Scientist: The target's very first residue, a methionine, lies in the site this 76-residue minibinder covers on a hemerythrin-like protein from Magnetospirillum sp. SS-4.

The target is: MRIFWQESMCLGVPALDDDHRRLVVLLDQVCLALQGRNLPGAGRAVEEFIDALGLHFAHEERLIDQFGGDADERHRDGHAETLGLVERLREAIIDAADHALAITLASDLITQWITRLFHHDSDLVRHLKAPSSAGEPATPAAQPAERPMTRPRIS

The starting binder is: QGIFVKEESLRAALDFALTIADEFKDDPENRLPIDFVAYNMKMNFGLSDEELEKLKKLNYDELAKKAKEYYEKLQQ

Colleague: Binder helix 1 runs from that methionine, M1, along the target helix bearing T111 and F118, while helix 2 lies beside the target's N-terminal loop. Every structure and effect here comes from a computed assessment of the interface, with nothing measured. Each trial mutates the template, the best design so far.

Scientist: What comes of F to Q at position 16, F to M at 24 and P to L at 33?

Colleague: A large predicted loss, leaving no reliable binding pose. In the template, F16 rests against target M1, I110, T111 and I114, while F24 and P33 meet target F118. Disturbing this hydrophobic cover probably hurts, though no single mutation can be blamed.

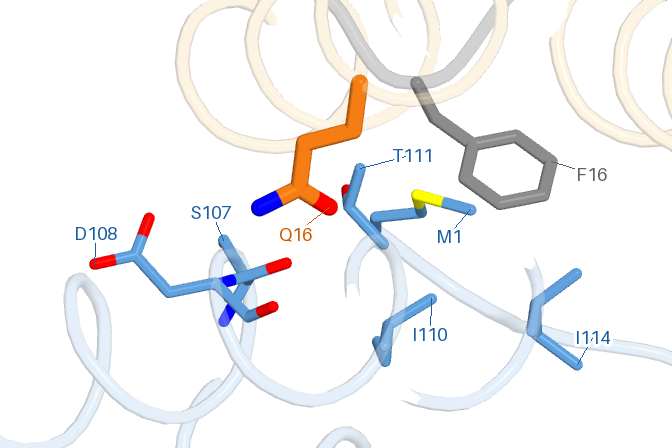
F to Q at position 16, overlaid on the earlier pose near target M1 and I114, with the old side chain gray, the new orange and target residues blue. The close-ups each come from a single predicted structure, whose polar contacts are dashed; the text counts only contacts that most of the models share.

Scientist: And N to Y at position 40, with M to R at 43?

Colleague: Predicted affinity decreases sharply, and the binder's placement becomes uncertain. On helix 2, N40 hydrogen-bonds to the backbone of target F4, and M43 lies against that residue. Bulk and charge may suit those roles poorly.

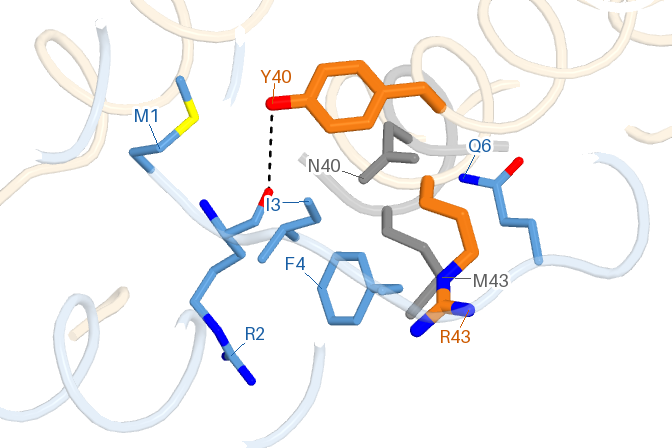
N to Y at position 40 and M to R at 43, near target I3 and F4.

Scientist: What about E to A at position 8 and A to Y at 13?

Colleague: The calculation favors the pair, which enters the template. Position 8 only grazes target I103 either way, but Y13 packs against target M1, which alanine hardly reaches. That added surface may explain the gain.

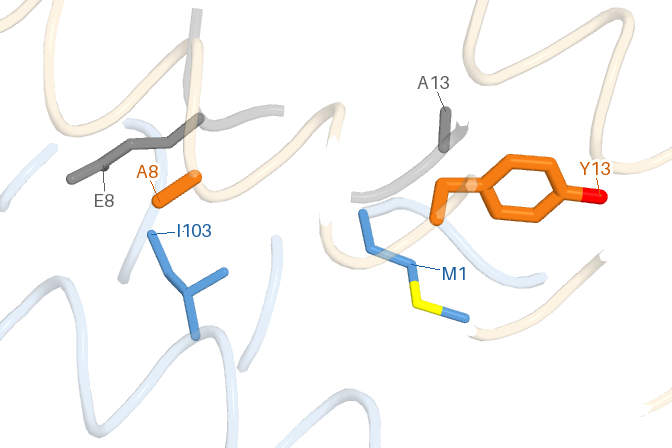
E to A at position 8 and A to Y at 13, with target M1 and I103.

Scientist: D to E at position 35, F to L at 36 and N to A at 44?

Colleague: Strongly disfavored by the calculation, with no dependable pose. The template's F36 sits among target I3, M9, I114 and F118, and N44 hydrogen-bonds to the backbone of target R2, which alanine's side chain cannot do. D35 merely brushes target Q6.

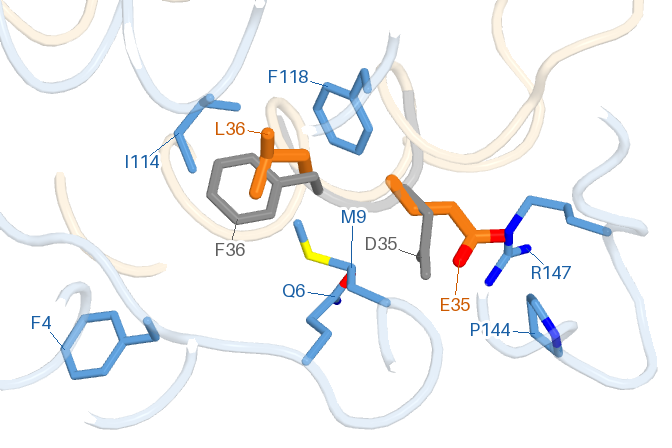
F to L at position 36 and D to E at 35, overlaid on the earlier pose near target Q6, M9 and F118.

Scientist: How about F to M at position 36 with N to E at 44?

Colleague: Again a large predicted loss and an unresolved pose. The ring at 36 goes, and glutamate cannot donate a hydrogen bond as asparagine can. This trial cannot separate the two.

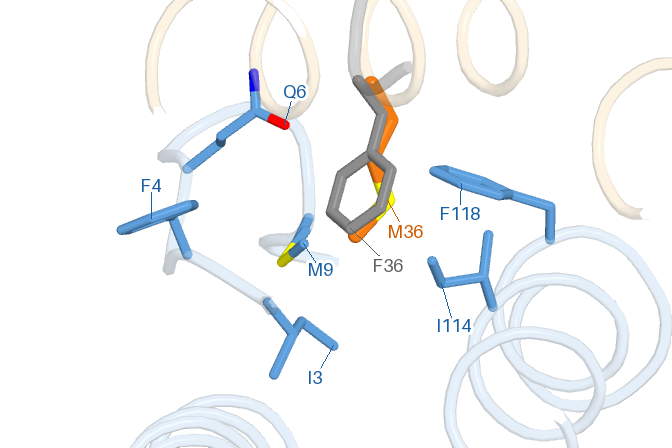
F to M at position 36, among target I3, M9, I114 and F118.

Scientist: A to S at position 8, alone?

Colleague: Predicted affinity decreases steeply, with no trustworthy pose. A8 scarcely reaches target I103, and the starting binder tolerates glutamate there, so the contacts don't explain it.

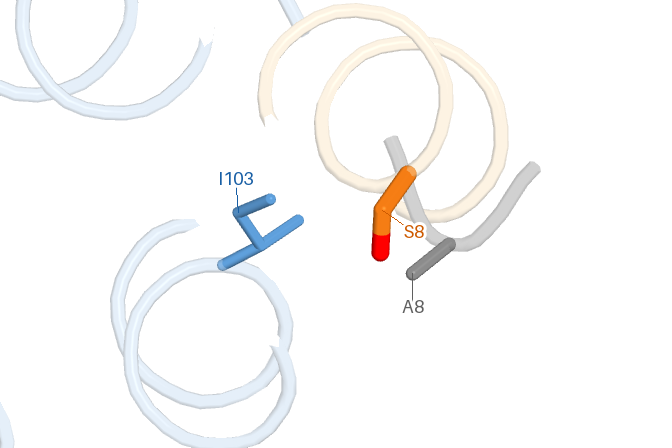
A to S at position 8, overlaid on the earlier pose beside target I103.

Scientist: L to G at position 32 and D to N at 35?

Colleague: A predicted gain, and both carry forward. Position 32 trades packing against target M9 and F118 for a backbone hydrogen bond to target S8, perhaps because glycine allows a closer approach. N35 stays peripheral.

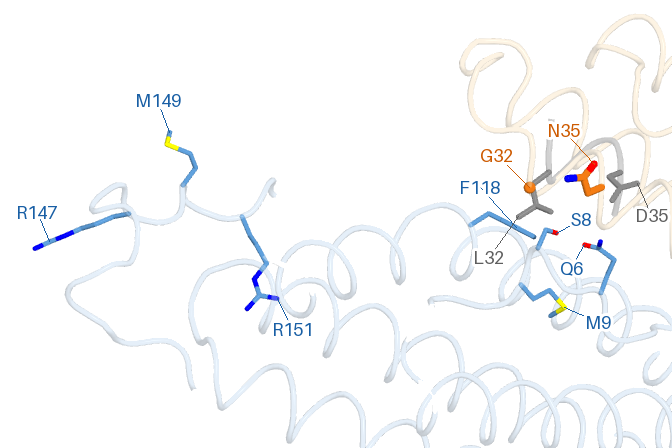
L to G at position 32 and D to N at 35, near target Q6, S8, M9 and F118.

Scientist: What follows from Y to T at position 13 and N to H at 44?

Colleague: The calculation heavily disfavors them and cannot place the binder reliably. They replace both the ring against target M1 and the amide bonded to target R2; either could matter.

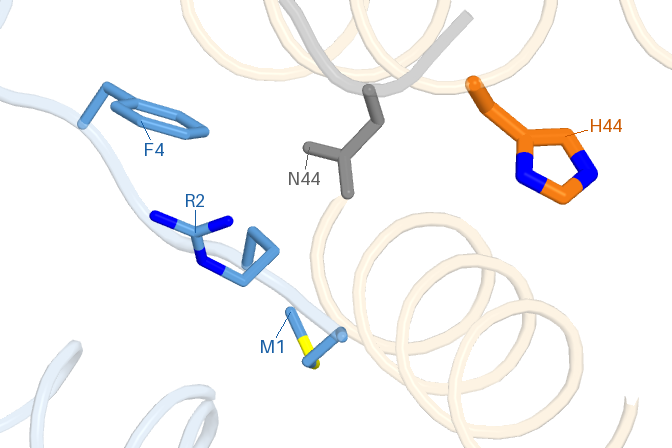
N to H at position 44, overlaid on the earlier pose near target M1, R2 and F4.

Scientist: S to Q at position 9, with G to L at 32?

Colleague: Predicted affinity decreases. Q9 still touches target Q35 but lacks serine's hydrogen bond to the target M1 backbone. L32 regains target F118 and gives up the bond to target S8. The lost bonds seem to outweigh that packing.

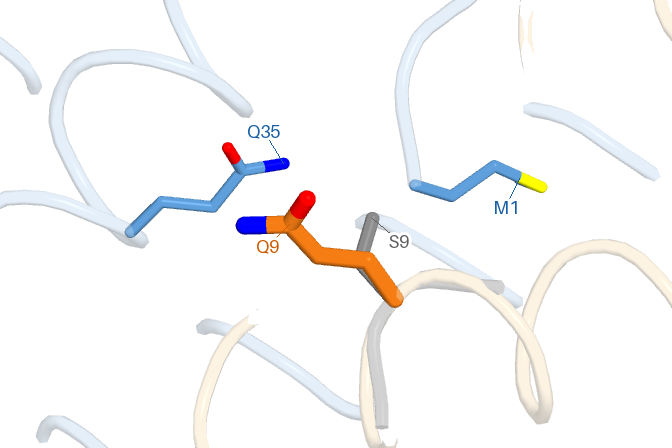
S to Q at position 9 near target M1 and Q35, with the old binder overlaid on the new pose.

Scientist: F to Y at position 24?

Colleague: One hydroxyl brings a large predicted loss, and no clear pose remains. F24 nestles against target T115, F118 and H119, where a hydroxyl may lack room or a bonding partner.

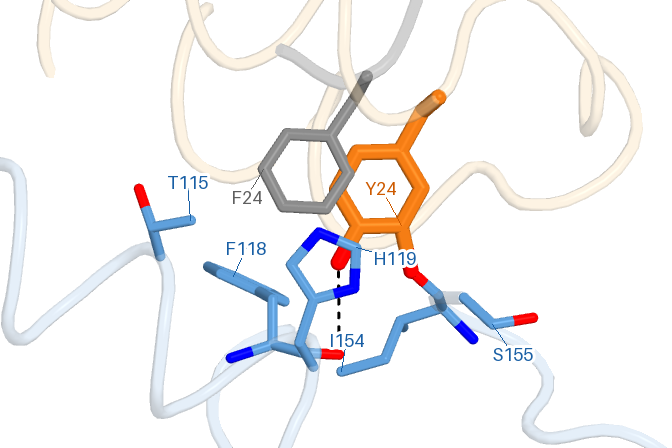
F to Y at position 24, beside target T115, F118 and H119.

Scientist: And Y to F at position 39?

Colleague: Predicted affinity increases, so F39 joins the template. Either ring lies against target F4 and Q6, suggesting the hydroxyl is dispensable. Binder S9 also gains a hydrogen bond to target Q35, though the local contacts don't explain the improvement.

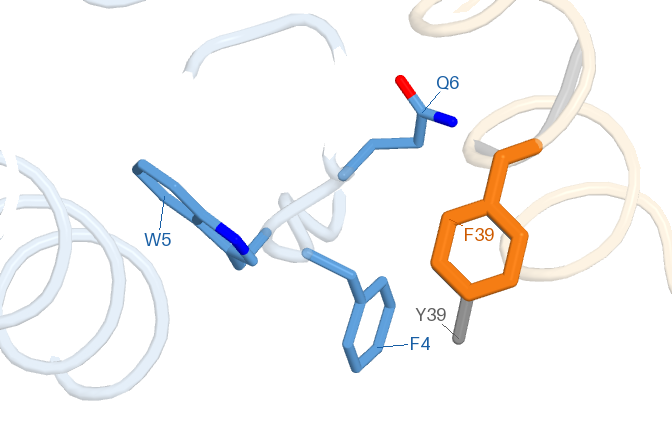
Y to F at position 39 near target F4 and Q6, with the old binder overlaid on the new pose.

Scientist: D to N at position 15, N to E at 35 and F to M at 36?

Colleague: A predicted gain, and all three are kept. M36 retains target M9 and F118 but releases I3 and I114; positions 15 and 35 make little or no contact. Elsewhere, I20 reaches target I114, A8 settles against target I103, and S9 bonds backbone to backbone with target M1. Since methionine is tolerated here, its earlier loss may reflect the accompanying E44, although the templates differ.

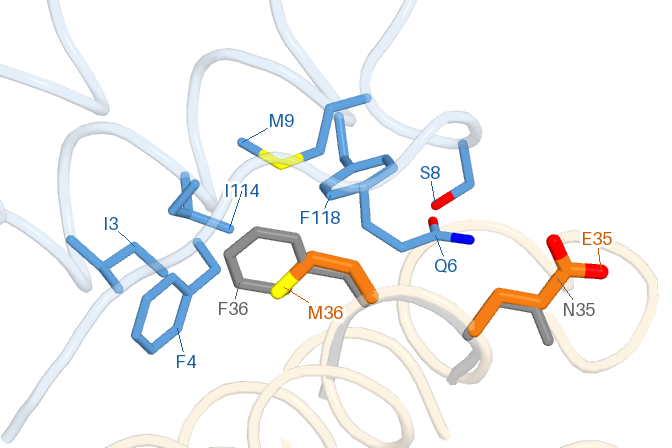
F to M at position 36 and N to E at 35, near target Q6, M9 and F118.

Scientist: E to V at position 23, E to D at 35 and N to Q at 40?

Colleague: Predicted affinity decreases greatly. Valine loses glutamate's hydrogen bond and packing with target H119. Q40 keeps the bond to target F4 but no longer packs against it, and D35 remains marginal. The backbone bonds from binder S9 and G32 also disappear, so the damage looks distributed.

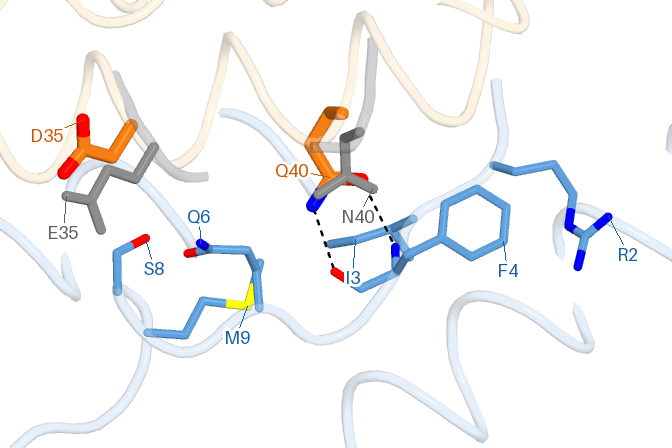
N to Q at position 40 and E to D at 35, near target I3, F4 and S8.

Scientist: V to Q at position 5, P to L at 33 and E to T at 35?

Colleague: This set is strongly disfavored by the calculation. Position 5 keeps target R37 but loses target Q35, while 33 and 35 keep their partners. Binder I20 leaves target I114 and E23 loses its bond to target H119, suggesting helix 1 sits less well.

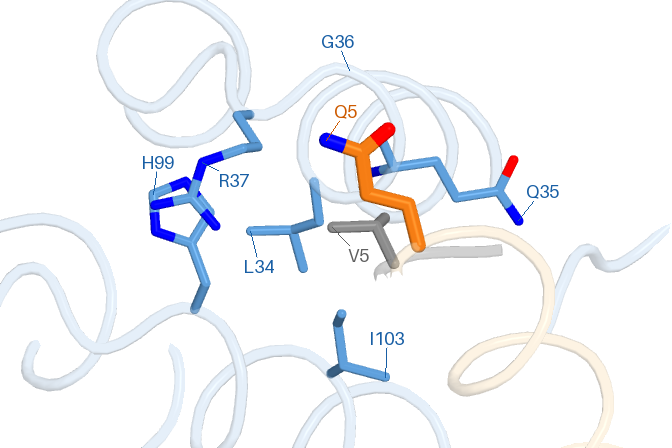
V to Q at position 5, near target Q35 and R37.

Scientist: Y to Q at position 13, G to K at 32 and M to E at 43?

Colleague: The predicted loss is large. K32 reaches target F118 and the C10 backbone in place of target S8, but Q13 abandons target M1 and E43 abandons target F4. Polar side chains probably replace that hydrophobic packing poorly.

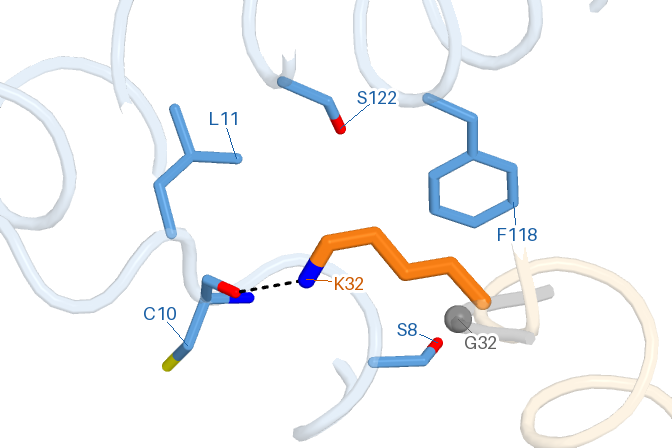
G to K at position 32 near target S8, C10 and F118, with the old binder overlaid on the new pose.

Scientist: N to D at position 30?

Colleague: Predicted affinity is essentially unchanged, and the template stays. This loop position goes from no lasting contact to skimming target F118.

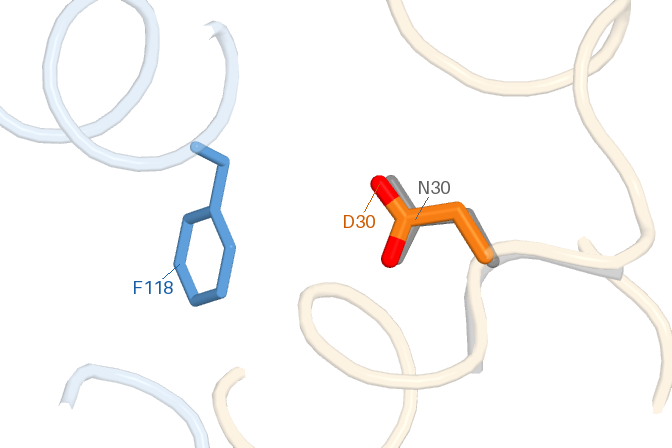
N to D at position 30, beside target F118.

Scientist: Q to L at position 1 and F to S at 16?

Colleague: The calculation disfavors them. L1 loses the hydrogen bond to target R37. S16 bonds to target S107 and T111 but gives up packing against I110, T111 and I114, and the binder shifts. The new polar contacts apparently fail to compensate.

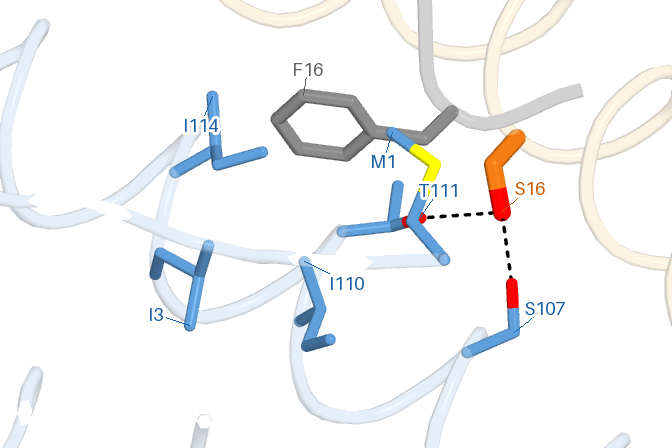
F to S at position 16, among target M1, S107, I110, T111 and I114.

Scientist: Which design comes out best?

Colleague: The template that took up N15, E35 and M36, with a confidently modelled interface and a large predicted gain over the start: QGIFVKEASLRAYLNFALTIADEFKDDPENRGPIEMVAFNMKMNFGLSDEELEKLKKLNYDELAKKAKEYYEKLQQ

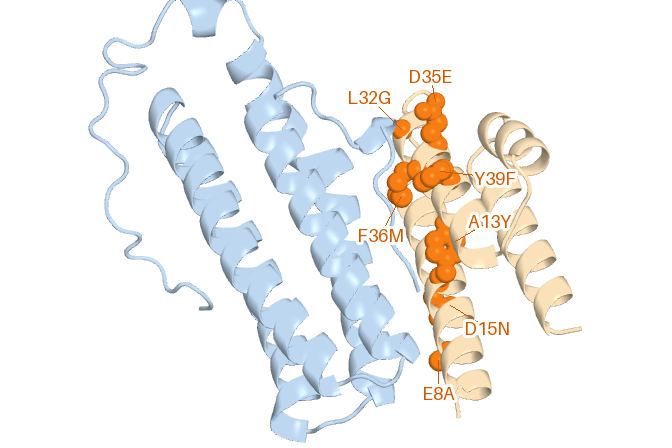
The final complex, with the target pale blue, the binder pale orange and side chains that differ from the start as orange spheres.

Scientist: So what does this target want?

Colleague: The predictions favor hydrophobic cover: Y13 and F16 around target M1, F24 and M36 at target F118, and F39 and M43 against target F4. They also favor hydrogen bonds to the target's N-terminal backbone from short polar side chains, S9, N40 and N44, alongside G32 by target S8 and E23 by target H119. Most of these preferences are inferred from combined mutations. Single mutations argue against hydroxyls at binder positions 8, 24 and 39, and the combined trials suggest avoiding polar replacements for the packing residues or any replacement of N44.